Scientist: The target is a family 6 carbohydrate binding module from Flavobacteriaceae.

Target sequence: MKFIITLFLSLFLFSCQQKENKETPQTSVDNAEPVLAPENKNEEETKENKQIEDTIVMSFKNEKGLYAAEGSIDSIHSKVYVKFKNEDLGKLTAKIITTTGKGNIRFNQVIYPDKSSDGPFGMDLKIDLNQKGNHILVIGHSLMADNPYWGKFKVELENK

Starting minibinder: PSEVERRMMDYQRRFMAEMMILMMNREKKAMRGEPAWTPQDRKTYREMMQEFREKMEEYERLLEQQ

The two are predicted to dock like this:
């Protein structure tokens, strides 16, 4: 283990000094107001949570009291953001379900309402919900595995 | 370096990046007054270390075959 600790320390000191600055062009129309809801569909009250682009907003619970959705991850949308708003403190359990039950796909990060974060996790996670408000779970891939999972998956959340 | 050595070094860099994220988040939680290490965090650490050991053993075998 000493060898690994030595590598860890040296990498830590080395890479944290790399600074990057570039001026992207002038205004990238910076105030991309959230106004853009171009084509929305009017699928009325089907009580289901859908992925739109790279984001799943968990608005509805199913008959078992779970937030659930189908999602898709691919090279264009290589991260999927799962957003939910909790009204009660408690514990969150979340799972990613693939056909084989395996694959390089996991929860990389949770972002709490105060914008603090934690991670990485696995294909499941259990966290405390000590803040009410909007949370984001970030689904993506581990750098340690060579074969990213691409395609469809299910994601389920339970706030108890 | 040989092709196997290059792949091994690339894997080591990816492992270090992942471990750094885990450790930075432990430190941030401690600074917020939260428990830095939960049972789930310890499990994540053990799994990452086990995966790293298994991969390094694989690379050692490949290097010995050259």
């Amino acid at each position: 283990m000493k060898f690994i600790i030595t590598l860890f320390l040296s990498l830590f000191l080395f890479s944290c000094q790399q600074k990057e600055n570039k001026e992207t062009p002038q205004t990238s129309v910076d105030n991309a107001e959230p106004v853009l809801a171009p084509e929305n569909k009017n699928e009325e009250e089907t009580k289901e949570n859908k992925q739109i682009e790279d984001t799943i907003v968990m608005s509805f619970k199913n008959e078992k009291g779970l937030y659930a959705a189908e999602g898709s991850i691919d090279s264009i949308h290589s991260k999927v953001y799962v957003k939910f708003k909790n009204e009660d403190l408690g514990k969150l359990t979340a799972k990613i379900i693939t056909t084989t039950g395996k694959g390089n796909i996991r929860f990389n990060q949770v972002i709490y309402p105060d914008k603090s974060s934690d991670g990485p996790f696995g294909m499941d996670l259990k966290i405390d919900l000590n803040q009410k408000g909007n949370h984001i779970l970030v689904i993506g891939h581990s750098l340690m595995a060579d074969n990213p999972y691409w395609g469809k998956f299910k994601v389920e959340l339970e706030n108890k | 370096p040989s092709e196997v050595e290059r792949r091994m070094m690339d894997y080591q860099r990816r492992f270090m990046a992942e471990m750094m994220i885990l450790m930075m988040n432990r430190e941030k939680k401690a600074m917020r007054g939260e428990p830095a290490w939960t049972p789930q965090d310890r499990k994540t650490y053990r799994e990452m270390m086990q995966e790293f050991r298994e991969k390094m053993e694989e690379y050692e075998r490949l290097l010995e075959q050259q």

All structures and binding outcomes here are computed predictions, not measurements.

Would you keep or drop the binder mutant R14→L + I21→L + E51→D + K55→N?

Colleague: Drop it; predicted binding suffers badly. Binder R14 and K55 originally form salt bridges with target D146, and neither replacement is charged. That may be the cost, but the mutant has no reliable pose, and no single substitution can be blamed.

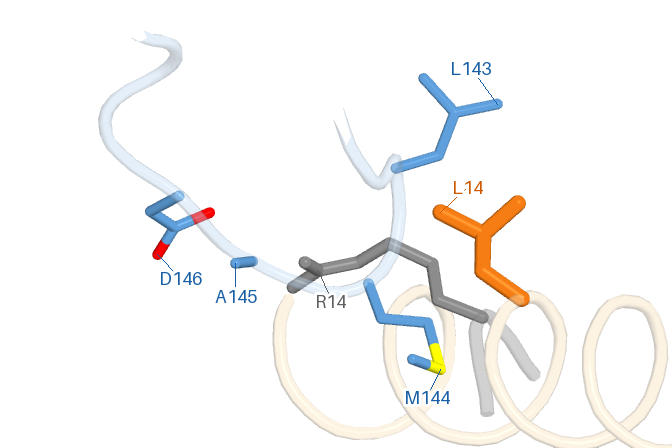
R14→L near target L143 and D146, with the old side chain gray, the new one orange and target residues blue. Dashes in these pictures mark polar contacts in a single prediction; the discussion ignores those that don't recur across predictions.

Scientist: Does R14→N + M16→W + E18→V + N25→K make a weaker binder?

Colleague: Yes, far weaker in the prediction, with no dependable placement. Valine cannot reproduce binder E18's salt bridge to target R106 or its hydrogen bond to the L143 backbone. The other substitutions also alter residues that touch the target, at L143, L11 and D118, so several losses may add up.

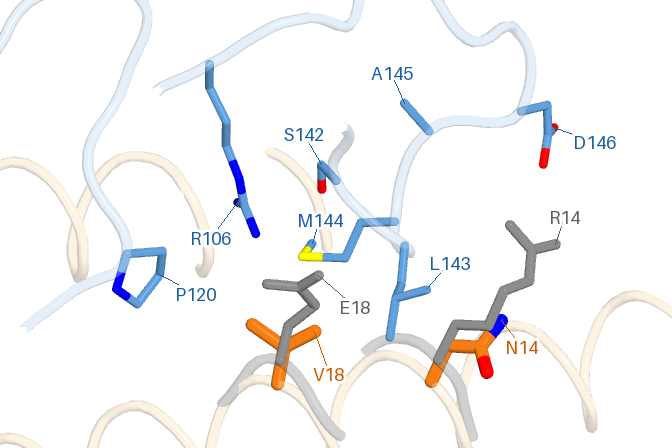
E18→V + R14→N laid onto the earlier pose, near target R106, L143 and D146.

Scientist: How would you classify Y11→E + L22→V + R26→A for affinity?

Colleague: Strongly affinity-reducing, as modelled. Binder Y11 and L22 start against target M144 and P120, while binder R26 pairs with target D118. The new pose is uncertain, but less hydrophobic surface and a missing positive charge are plausible causes.

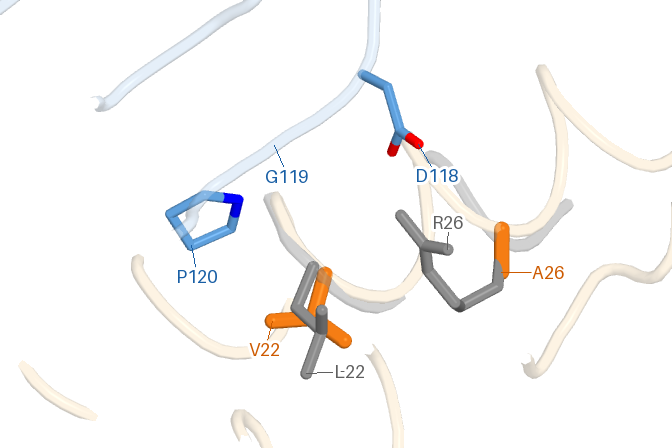
L22→V + R26→A laid onto the earlier pose, near target D118 and P120.

Scientist: Is M20→Q + K29→G + F52→V worth keeping?

Colleague: No; predicted binding falls sharply, and no convincing complex forms. Glycine removes binder K29's salt bridge to target D118 and may loosen the first helix. Binder M20 and F52 only graze the target beforehand, though they could also support the fold.

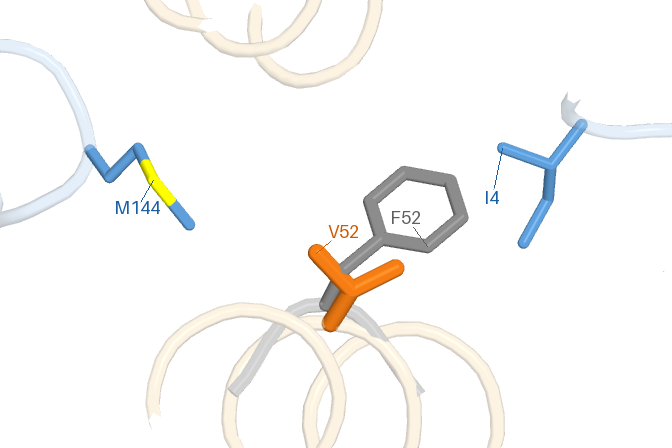
F52→V laid onto the earlier pose, near target I4 and M144.

Scientist: Does M19→F + M20→N + Q40→Y + R53→L weaken binding?

Colleague: Not weaker, just about equivalent in the prediction, so the starting design stays. Binder Y40 keeps the packing against target F121 and L125, trading a hydrogen bond to K126 for bonds to G122 and D124. Binder position 19 moves from target F8 to F12. These exchanges bring no evident net gain.

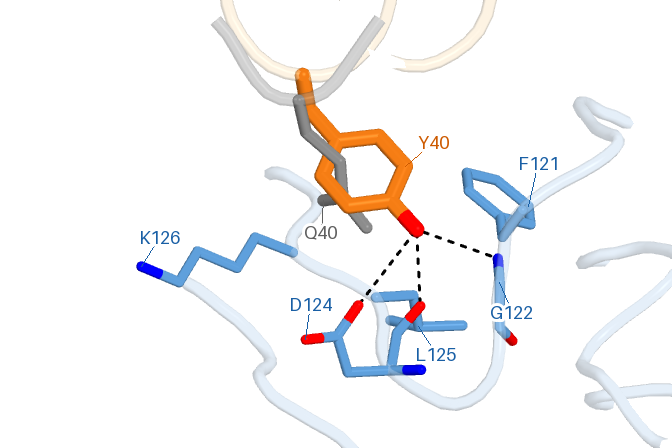
Q40→Y among target F121, G122, D124, L125 and K126.

Scientist: Classify A17→K + E18→K: enhancing, reducing or neutral?

Colleague: Greatly reducing for computed affinity. Binder E18's attraction to target R106 would become repulsion, with another positive charge next door. That is an inference, since the mutant cannot be placed reliably.

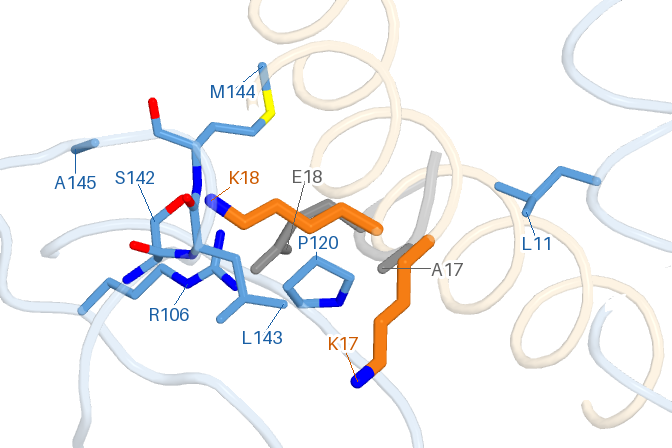
E18→K + A17→K laid onto the earlier pose, near target R106 and L143.

Scientist: Would you keep P39→D + T44→Q?

Colleague: Keep it; predicted binding improves, making this the best design so far. On the binder's second helix, T44 only brushes target P120, whereas the longer glutamine rests against F121. The pose shifts, and binder R26 gains a hydrogen bond to the target's G119 backbone. Binder position 39 has no steady contact either way, but its contribution cannot be separated out.

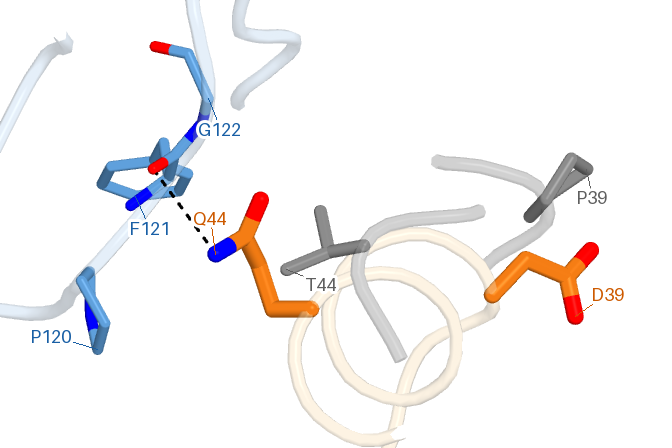
T44→Q + P39→D with target P120, F121 and G122.

Scientist: On that background, does R26→K + K29→R + R53→Y + E57→K weaken binding?

Colleague: Yes, the predicted loss is large. Binder R29 preserves a salt bridge to target D118, but K26 loses arginine's contacts with both target D118 and G119. Binder L22 also leaves target P120, while the other two substitutions make no steady contact. Charge alone may not replace arginine's reach and hydrogen bonding.

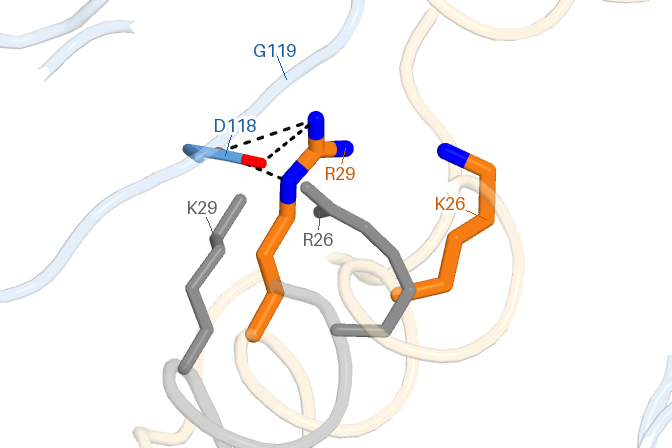
R26→K + K29→R near target D118 and G119.

Scientist: Where does M31→E + D41→P fall for affinity?

Colleague: Affinity-reducing, by prediction. Proline removes an unfavorable approach between binder D41 and target D118, and binder R32 gains a salt bridge to target D114. However, the shifted pose costs binder R26 its hydrogen bond to target G119. These mixed changes don't clearly explain the decline.

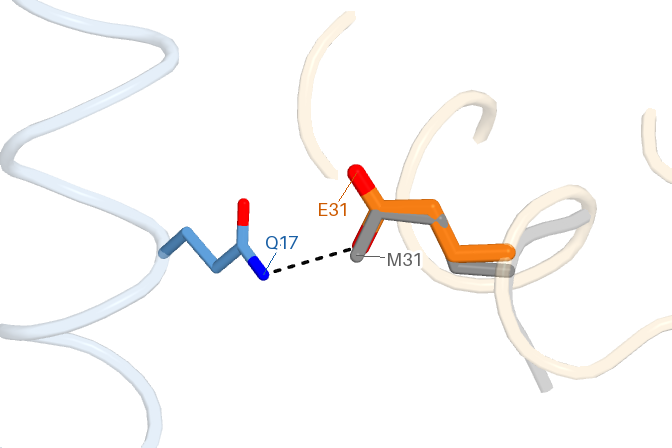
M31→E with target Q17, the old binder laid onto the new pose.

Scientist: Keep or drop K29→A + E60→R?

Colleague: Drop it; modelled binding suffers. Alanine gives up binder K29's packing and salt bridge with target D118, and binder position 60 loses contact with target M1. Binder R26's hydrogen bond goes too, so a looser hold around target D118 is plausible.

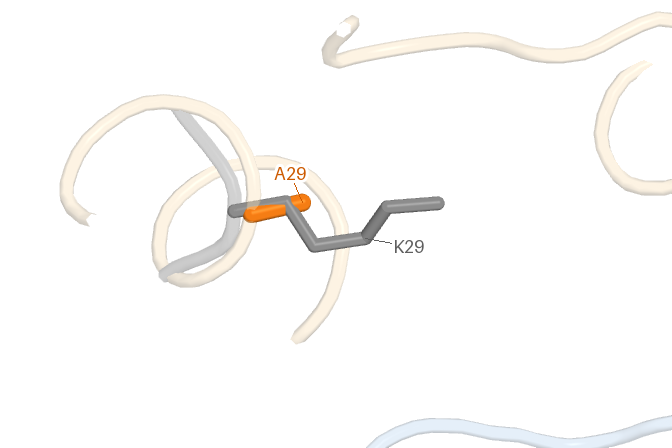
K29→A, the old binder laid onto the new pose, with no target residue close enough to draw.

Scientist: Is I21→V + E60→R + L63→M a weaker binder?

Colleague: Stronger, in fact, by prediction, and it becomes the best design so far. The contacts don't explain why: binder V21 skims target G119 and P120 as isoleucine does, and binder R60 and M63 have no steady partners. E60→R and the loss of binder R26's hydrogen bond occur here too, which points toward K29→A as the previous mutant's problem.

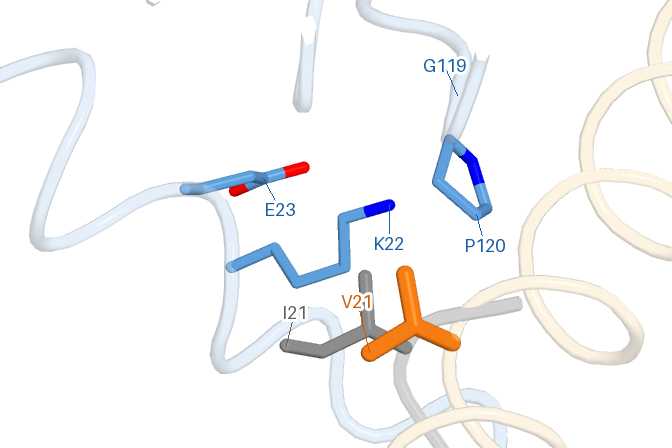
I21→V near target G119 and P120.

Scientist: How do you classify E18→I + L22→R + E27→F?

Colleague: Severely affinity-reducing in the prediction, without a trustworthy pose. Isoleucine cannot make binder E18's polar contacts, and arginine puts a charge where binder L22 meets the nonpolar ring of target P120. Either could hurt; binder E27 has no steady contact to lose.

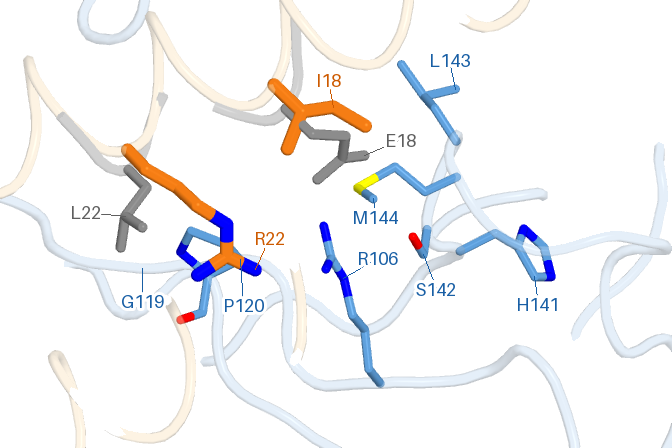
E18→I + L22→R laid onto the earlier pose, near target R106, P120 and L143.

Scientist: Would you carry R14→F + A17→I + M24→W forward?

Colleague: No; expected binding is much poorer. Binder F14 still lies against target L143 but cannot donate arginine's hydrogen bond to its backbone. Binder I17 remains a glancing contact, and W24 finds no steady partner. The missing bond may contribute, as may the added bulk and shifted pose.

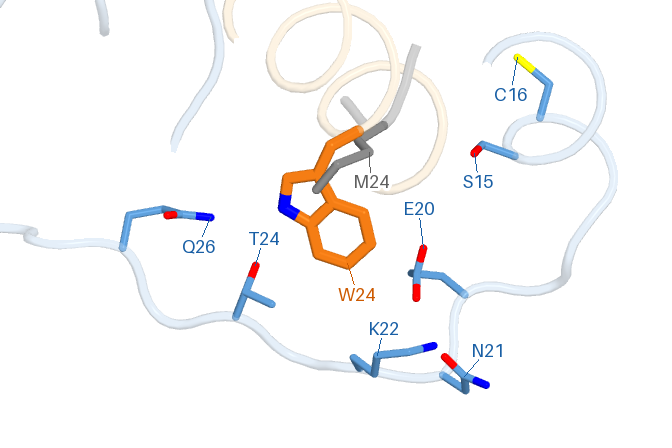
M24→W with target S15, C16 and N21.

Scientist: Does R7→M + M31→E + D41→P + E51→Q cost any affinity?

Colleague: No, predicted affinity rises, and this is now the best design so far. Binder P41 removes the like-charge approach to target D118, binder Q51 touches target M144 more lightly, and the other two make no steady contact. M31→E + D41→P fares worse as a pair on the earlier background, so context seems to matter, though the contacts don't reveal how.

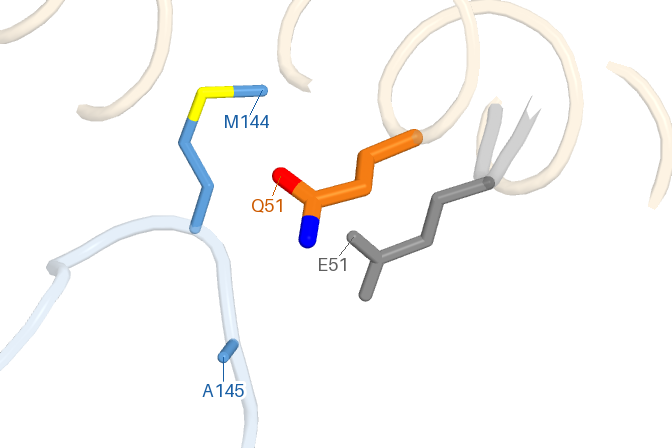
E51→Q beside target M144 and A145.

Scientist: Classify M9→A + Q12→M + L22→F + Q51→E.

Colleague: Strongly affinity-reducing, as computed. Binder F22 still meets target P120, binder E51 regains packing against target M144, and binder Q40 shifts its packing from target K126 to L125. The larger ring may disturb the fit, but these contacts hardly account for so large a drop.

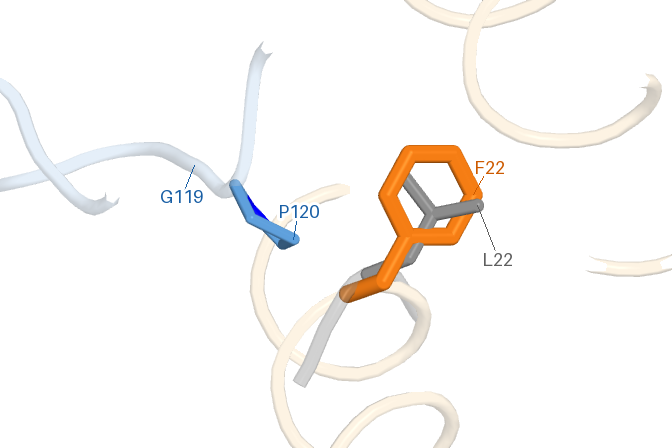
L22→F beside target G119 and P120.

Scientist: Keep or drop M19→F + F52→M?

Colleague: Either way; predicted binding hardly shifts, so neither is carried forward. Binder position 19 has no steady contact before or after, and position 52 only grazes target M144. Both stay hydrophobic, which may be enough at these peripheral sites.

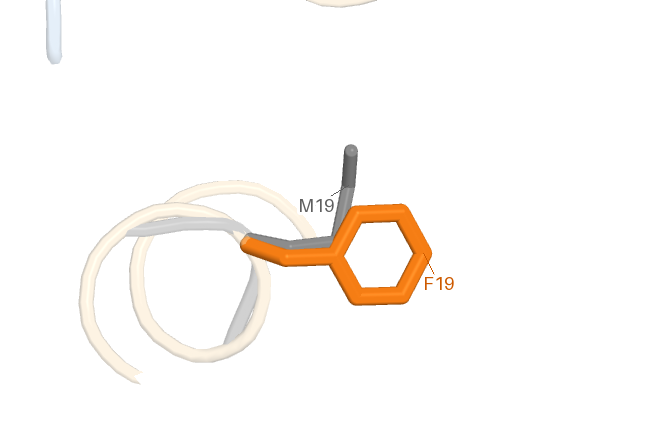
M19→F, the old binder laid onto the new pose, with no target residue close enough to draw.

Scientist: Does E18→D + M19→A weaken the binder?

Colleague: Yes, greatly, according to the prediction. Binder D18 keeps the salt bridge to target R106 and contact with M144, but loses both packing and the backbone hydrogen bond at L143. Aspartate, one carbon shorter, seems unable to reach all of glutamate's partners. Binder position 19 has no steady contact, though its substitution could still contribute.

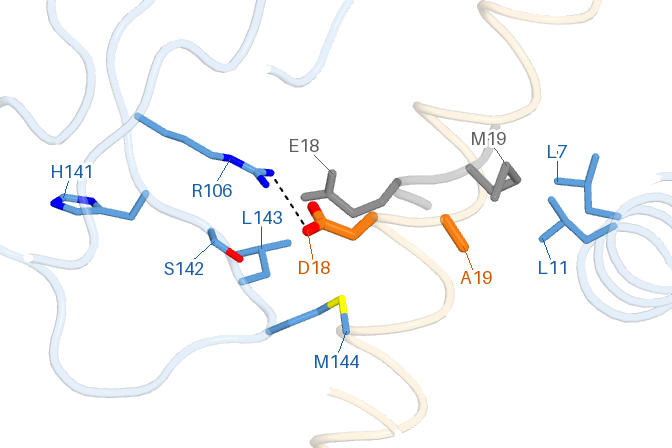
E18→D + M19→A with target R106, L143 and M144.

Scientist: Is R13→P + F52→Y enhancing, reducing or neutral?

Colleague: About neutral for predicted affinity, and not adopted. Binder position 13 has no steady partner, and Y52 still just brushes target M144. Proline can distort a helix, and neighboring binder R14 loses its hydrogen bond to target L143, so that bond appears dispensable here.

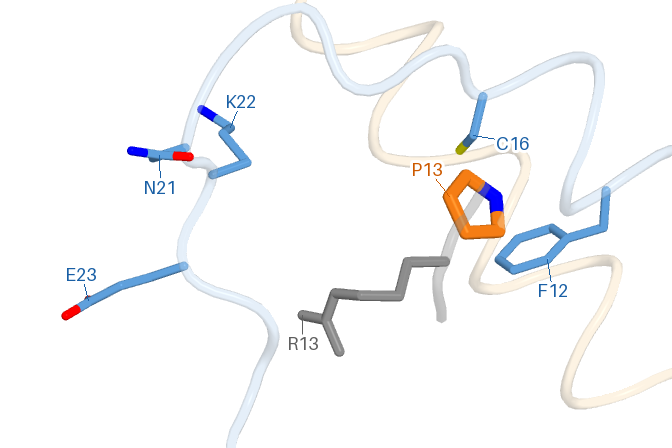
R13→P with target F12, C16 and N21.

Scientist: Would you keep R13→S + R14→S + N25→Y?

Colleague: Drop it; computed binding suffers. Binder S14 still touches target L143 without the hydrogen bond. Binder Y25 trades asparagine's bond to the target's G119 backbone for one to Q109 and broader packing, while binder R26 regains its bond to target G119. The new contacts apparently don't compensate for what is lost.

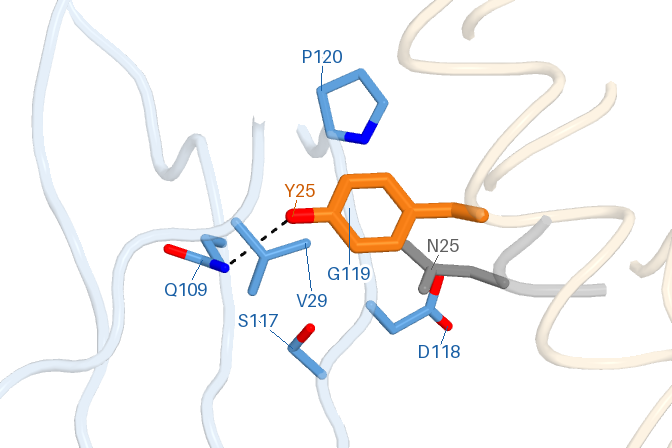
N25→Y near target Q109, S117, D118 and G119.

Scientist: Which design is best overall?

Colleague: The one carrying R7→M + I21→V + M31→E + P39→D + D41→P + T44→Q + E51→Q + E60→R + L63→M. It is predicted to bind far better than the start, with a confidently modelled interface.

Final sequence: PSEVERMMMDYQRRFMAEMMVLMMNREKKAERGEPAWTDQPRKQYREMMQQFREKMEEYRRLMEQQ

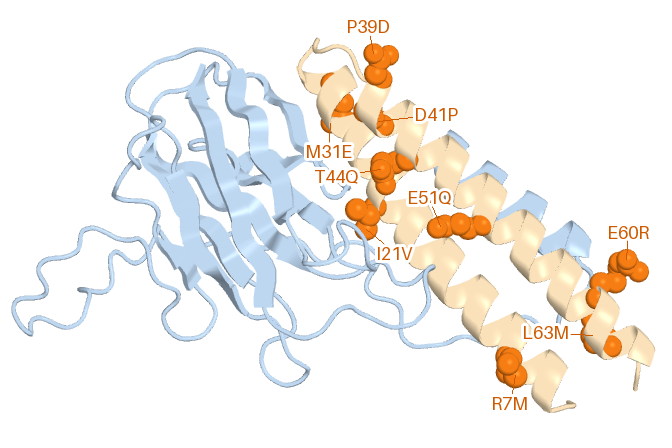
The final complex, with the target pale blue, the binder pale orange and side chains that differ from the start as orange spheres.

Scientist: What does this target want from a binder?

Colleague: On the binder's first helix, the predictions favor glutamate at 18, long enough to reach both target R106 and L143, and leucine at 22 against target P120. They favor binder Y11 and F15 as aromatic partners for target M144, and binder R14 beside target L143. Around target D118 and G119, they favor the binder's hydrogen-bonding N25 and positively charged R26 and K29.

On the second helix, the favored design sets glutamines at 40 and 44 against target F121, methionine at 48 against target P120 and M144, and lysine at 55 opposite target D146. Binder positions 19 and 52 appear to tolerate other large, mostly nonpolar side chains.

Because the substitutions come in groups, these individual preferences are inferences. Overall, the predictions favor adjusting the edges of the interface, and they disfavor shortening, neutralizing or reversing binder E18, replacing R14 or L22, or stripping the positive charges that face target D118.